# Mutating a minibinder against a coatomer beta' subunit

The target is a coatomer subunit beta'-1-like protein from Pooideae.

Target sequence: MTFNLDNTSSFASASSDGTVKIRSVDSDDGKIITLDGLCVDYFIRRDRQHLITGTKDGTAQIWNLEMEAGCVERLEGHRGRITIVHLHPELPLLITCSLDGTVSLWNSTTYKIENIIAFNLGAVCAFGYVKASRRMVVGCHNGIATVEIPSS

Starting minibinder: SEEEEEALEIYKVALAAKIWKKFMEYDEDEEVSPEELQEPVEEVRKDFPSKEFEKFSKKAEKLIVQLLKNGGKAGKAALEFSKLLAKIQ

This is the structural model for those sequences.
């Protein structure tokens, strides 16, 4: 279950049926908004809340929660299920991890691909970030990798 | 310390990866008993033998039991476990 970090009255969760549900917890009129995706994270773009969702077919989808429903962008390129989507804690990058063994970095404003990192360690299925060393920790079926992202 | 923070994050990622790999050994609709996940937890504990990680290992075992107590399917369980692991303190 993933929470809306900027709004304690709403939260988003992913389901095994391939959808992401958004629920309001402080209203009797609580509305469930259903989006496509197996994993989810929040980010802010141009002062508006957005979600990134990852799908079984390797597409990440971008949703603007403050506008009418609908996918505003698709991030295509992965050749396997997206296991993790994440907003980079310090850089304007969206991170996608996939069973295809890669991590992709996308500009969170332009949505252009910035980098594709292949580890040759099998499927990527876990991710963490160490702020002190500015390194991503990437968990794969056959090993763990740490990656520093160049600052420019 | 910065070294302790990095070690904890590596531990969490290592645990999540081993649990996910274990779930992928099952068909997606196959149920997994909590007892089958104790081996990957113990494997990670061997690589991180400090008292701090023993506390986190016990929390991870509780999360695994909670995740699976109602007949959790392997595919769903792997996805949800990585989200719950972030809440271990």

Every structure and binding outcome described here is computed, and none has been measured.

## 1. V13T

V13, in the binder's first helix, rests against target strand residues A126, F127, V137 and V138. Mutating it to threonine is predicted to be very harmful, and the complex has no reliable model. Threonine is about the size of valine, so the likely cost is burying a hydroxyl in a nonpolar patch.

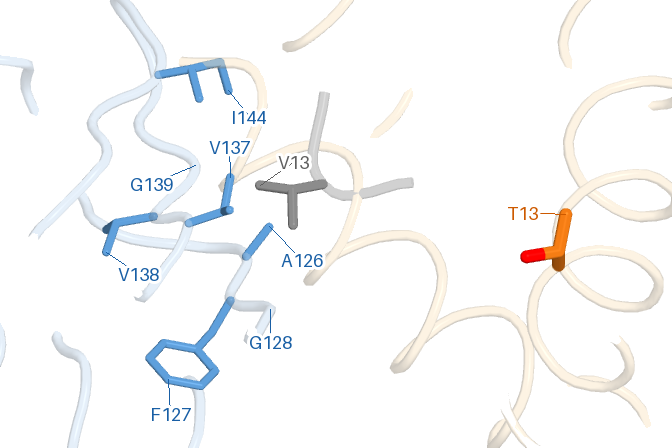
V13T overlaid on the starting pose near target A126, F127 and V137, with the old side chain gray, the new one orange and target residues blue. Only one of the repeated predictions is pictured each time, with dashes for its possible hydrogen bonds; the discussion ignores those that don't recur across predictions.

## 2. A17E

One turn along, binder A17 lies against target G139. With glutamate here, predicted affinity falls steeply and the binder's placement becomes uncertain. An alanine facing a glycine suggests a close approach, with little room for a long, charged side chain.

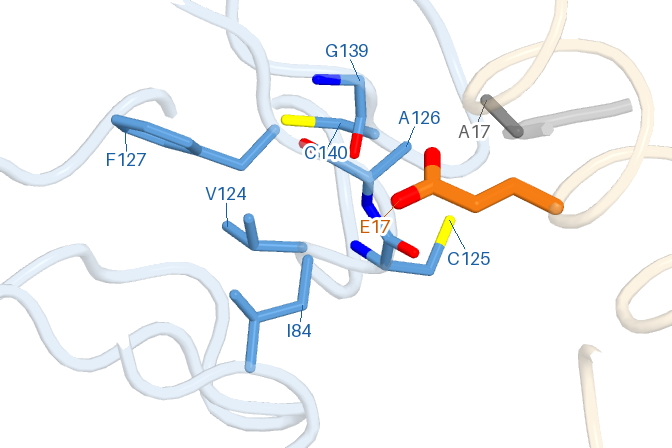
A17E overlaid on the starting pose near target C125, G139 and C140.

## 3. E9A and I10P

Binder E9 touches target G128, Y129 and V130 and hydrogen-bonds to the Y129 backbone, while I10 contacts target V137. The double mutation is predicted to impair binding severely. No dependable pose emerges. Proline probably disrupts the helix, although its effect cannot be separated from the loss of E9.

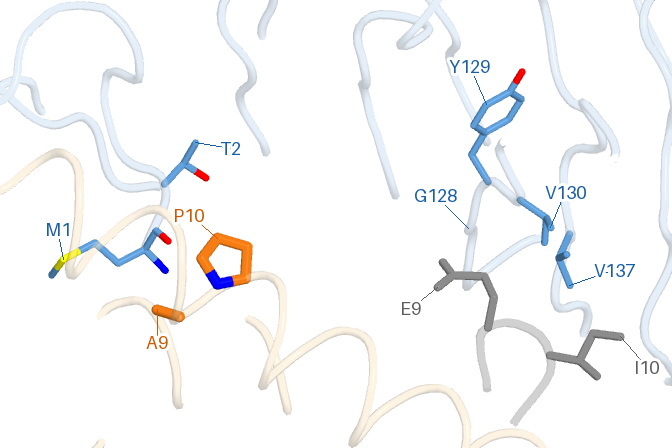
E9A and I10P overlaid on the starting pose near target G128, Y129, V130 and V137.

## 4. E9I

Here isoleucine replaces the same binder glutamate beside target G128, Y129 and V130. The mutation is predicted to be helpful, and this variant becomes the current lead. I9 keeps the contacts with G128 and V130 but loses Y129. Nonpolar packing seems to be worth more here than the hydrogen bond.

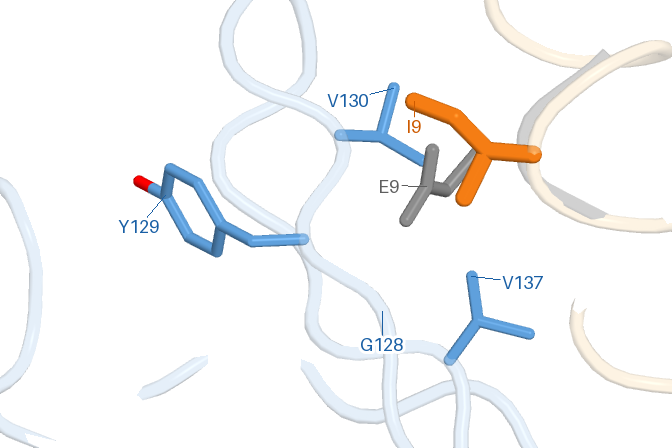
E9I beside target G128, Y129, V130 and V137.

## 5. V13K and A17I

These mutations change the binder valine over target A126 and V137 and the alanine facing G139. Predicted affinity falls far below that of the current lead, with no trustworthy pose. Lysine brings charge to a nonpolar patch and isoleucine adds bulk in a tight space, so either could be responsible.

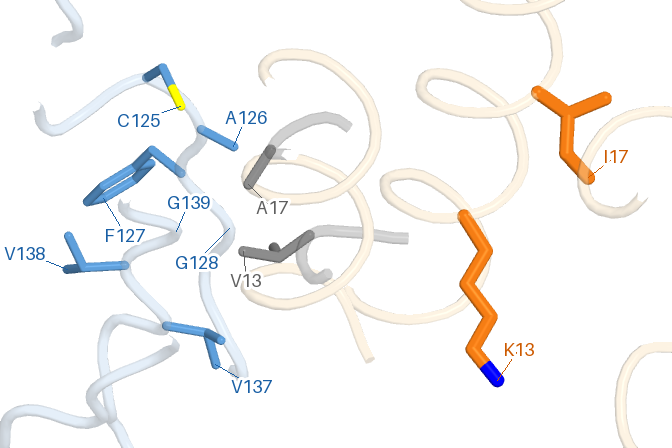
V13K and A17I overlaid on the current lead's pose near target A126, V137 and G139.

## 6. W20S and K83T

In the current lead, binder W20 touches target C125, while K83 in the fourth helix has no lasting contact. Together, the mutations are predicted to improve binding greatly, and both are carried forward.

S20 retains C125, touches target F3 and hydrogen-bonds to the target M1 backbone. Binder A16 and I19 also reach F3, and K12 reaches target L5. Removing the bulky ring may make room for the target's N-terminus. Binder T83 has no lasting contact in this model, but its contribution is not isolated.

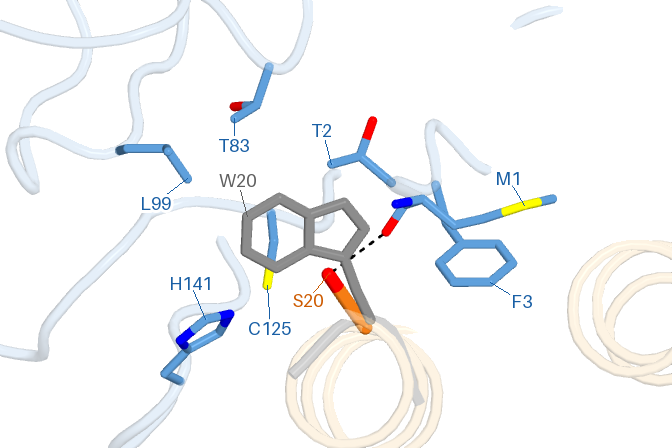
W20S beside target M1, F3, C125 and H141.

## 7. I10V and E28Q

Binder I10 leans on target V137, and loop residue E28 grazes target S16. This pair is predicted to be harmful and is set aside. V10 still meets V137, and Q28 gains a hydrogen bond to S16. The shorter valine may fill its space less well, but the contacts do not explain the loss.

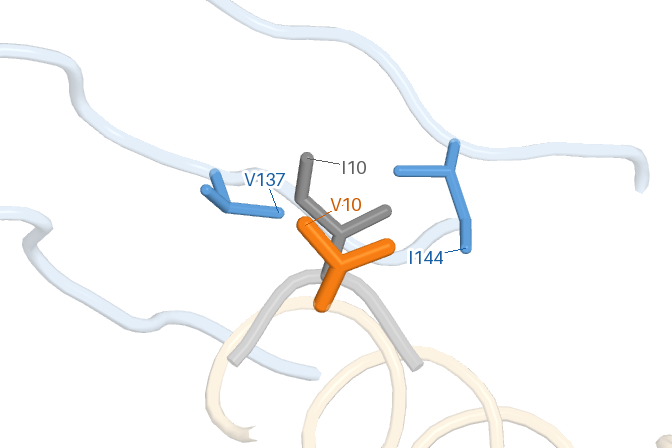
I10V beside target V137 and I144.

## 8. E6D and A14E

Binder E6 touches target V130 and forms a salt bridge with R135, while binder A14 only brushes target I144. Predicted affinity falls sharply when both are mutated.

D6 loses the salt bridge, instead hydrogen-bonding to the backbone of target K131 and A132. E14 presses against I144, and several contacts with the target's N-terminus disappear. The lost ion pair and the charge beside a nonpolar residue are both plausible causes.

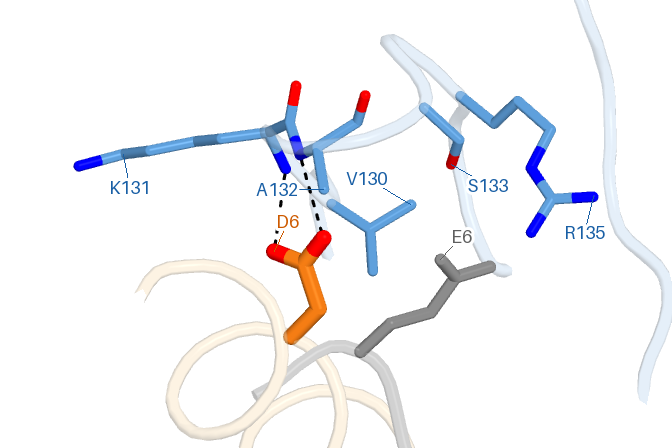
E6D beside target V130, K131, A132 and R135.

## 9. A14V

This variant changes only the binder alanine that brushes target I144. It too is predicted to impair binding strongly. V14 contacts I144 more fully and new contacts appear elsewhere, but binder K12, A16 and I19 lose target L5 and F3. Since valine adds no charge, the problem is probably bulk, which could also apply to glutamate at this position.

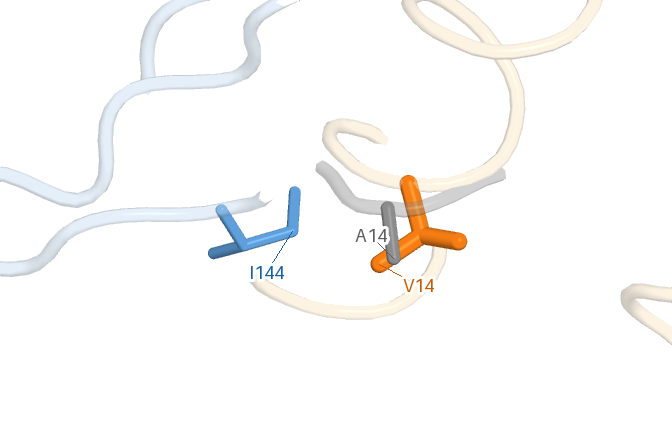
A14V beside target I144.

## 10. A16V and M24S

In the binder's first helix, A16 touches target F3 and M24 touches target H141. The combination is predicted to improve binding and becomes the current lead.

The binder shifts its pose. V16 now sits on target A126, and S24 only skims H141. Binder I9 gains target V137, A14 settles against I144 and S20 hydrogen-bonds to H141, while the contacts with target M1, F3 and L5 described above are lost. Better seating on the strands may explain the gain, though neither mutation can be credited alone.

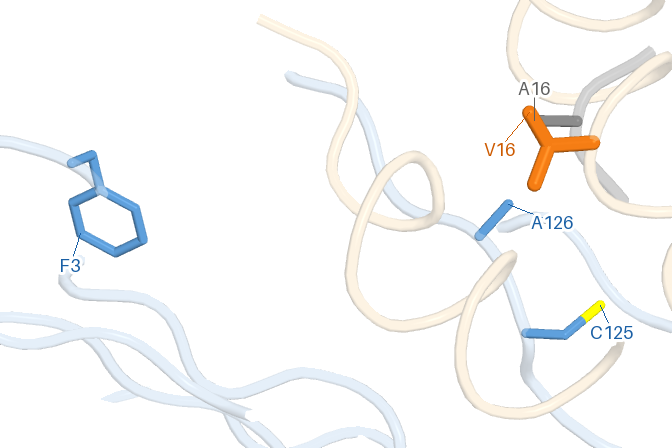
A16V beside target F3, C125 and A126.

## 11. S20Y and K51D

Binder S20 contacts target C125 and hydrogen-bonds to H141, while K51 in the third helix makes no persistent contact. With these mutations, predicted affinity falls. Y20 reaches target L99 and C125 but lacks the H141 bond, and binder K21 loses its hydrogen bond to target N142. As with tryptophan, a large ring seems less suitable than serine, although D51, still without a stable contact, could contribute.

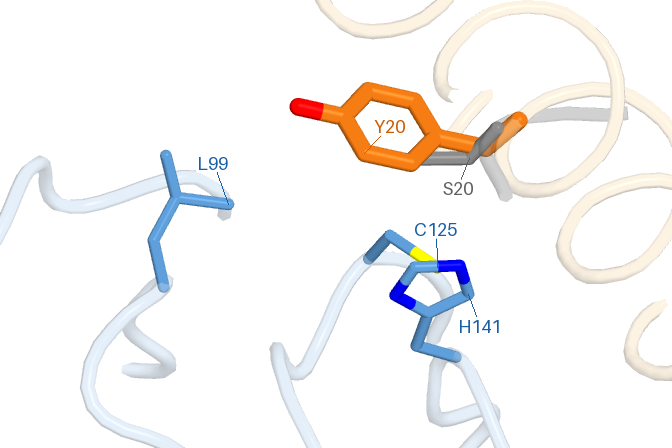
S20Y beside target L99, C125 and H141.

## 12. V13N and K87A

Binder V13 now rests on target A126 and V137. K87, in the binder's tail, forms a salt bridge with target D41, hydrogen-bonds to the V85 backbone and touches H86. Replacing both is predicted to be very harmful, leaving no credible pose. The result fits a need for a nonpolar residue at position 13, but losing the lysine may matter too.

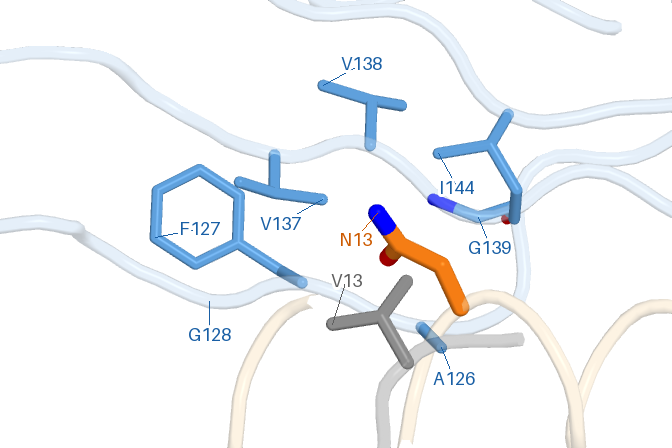
V13N overlaid on the current lead's pose near target A126, F127 and V137.

## 13. S82T

S82, in the binder's fourth helix, makes glancing contact with target R81 and T83. The mutation is predicted to be harmless but no real improvement, so the current lead stands. T82 sits more firmly against target T83, apparently to little effect.

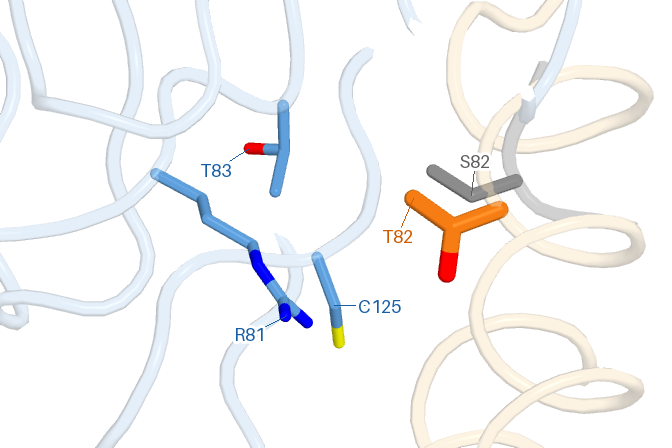
S82T beside target R81, T83 and C125.

## 14. Q89R

Q89, the binder's last residue, has no persistent contact with the target. Arginine leaves predicted affinity essentially unchanged and is not kept. It finds no steady partner either, which probably explains why the added charge matters so little.

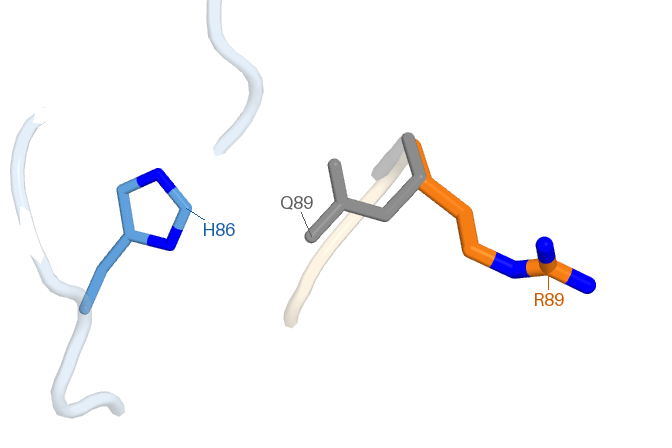
Q89R near target H86.

## 15. K21N and A86V

Binder K21 lies against target H141 and hydrogen-bonds to N142. In the binder's tail, A86 touches target I84 and forms a backbone hydrogen bond with F127. The two mutations are predicted to impair binding substantially.

N21 keeps H141 but loses N142. V86 preserves the alanine's contacts, yet binder I88 no longer packs against F127. Asparagine may be too short, valine may crowd the tail, or both.

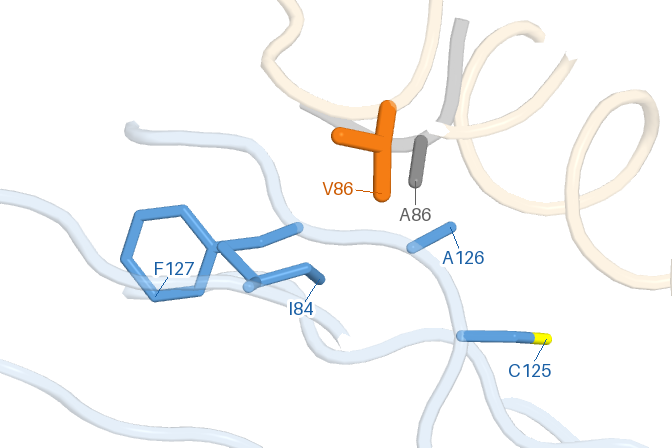
A86V beside target I84, A126 and F127.

## What this target wants from a binder

The best design is variant 10, which carries E9I, A16V, W20S, M24S and K83T. Its interface is modelled with confidence, and its predicted binding is far better than that of the starting design.

Final sequence: SEEEEEALIIYKVALVAKISKKFSEYDEDEEVSPEELQEPVEEVRKDFPSKEFEKFSKKAEKLIVQLLKNGGKAGKAALEFSTLLAKIQ

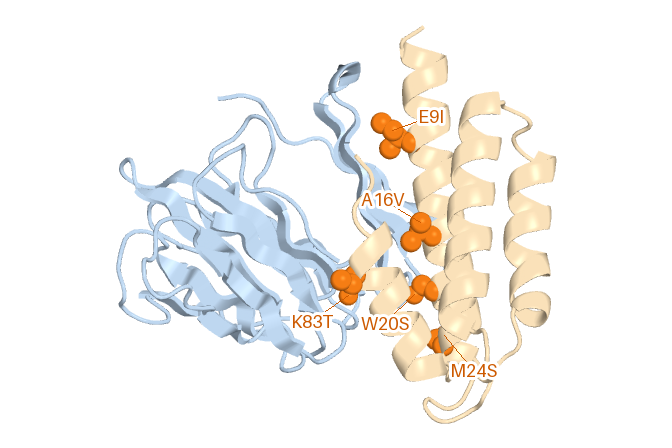
The final complex, with the target pale blue, the binder pale orange and side chains that differ from the start shown as orange spheres.

The predictions favor a first helix with a nonpolar face against the target's strands. Binder I9, I10, V13 and V16 cover target A126, G128, V130 and V137, with the clearest evidence for isoleucine at 9 and valine at 13. Positions 14 and 17, facing target I144 and G139, appear to need a side chain as small as alanine.

Polar contacts flank this core. The models favor the reach of binder E6 to target R135 and of K21 to N142, and a small serine at 20 beside H141, although these preferences all come from paired mutations.

The fourth helix and tail supply a second contact surface. Binder L79 meets target L38 and R81, E80 hydrogen-bonds to S16, and binder T83 touches target A14. Binder A86 and I88 form backbone hydrogen bonds with target F127, and K87 pairs with D41. Positions 82 and 89 tolerate the changes tried.

The predictions argue against polar residues at binder position 13, added bulk at 14 or 17, large rings at 20 and proline within the first helix.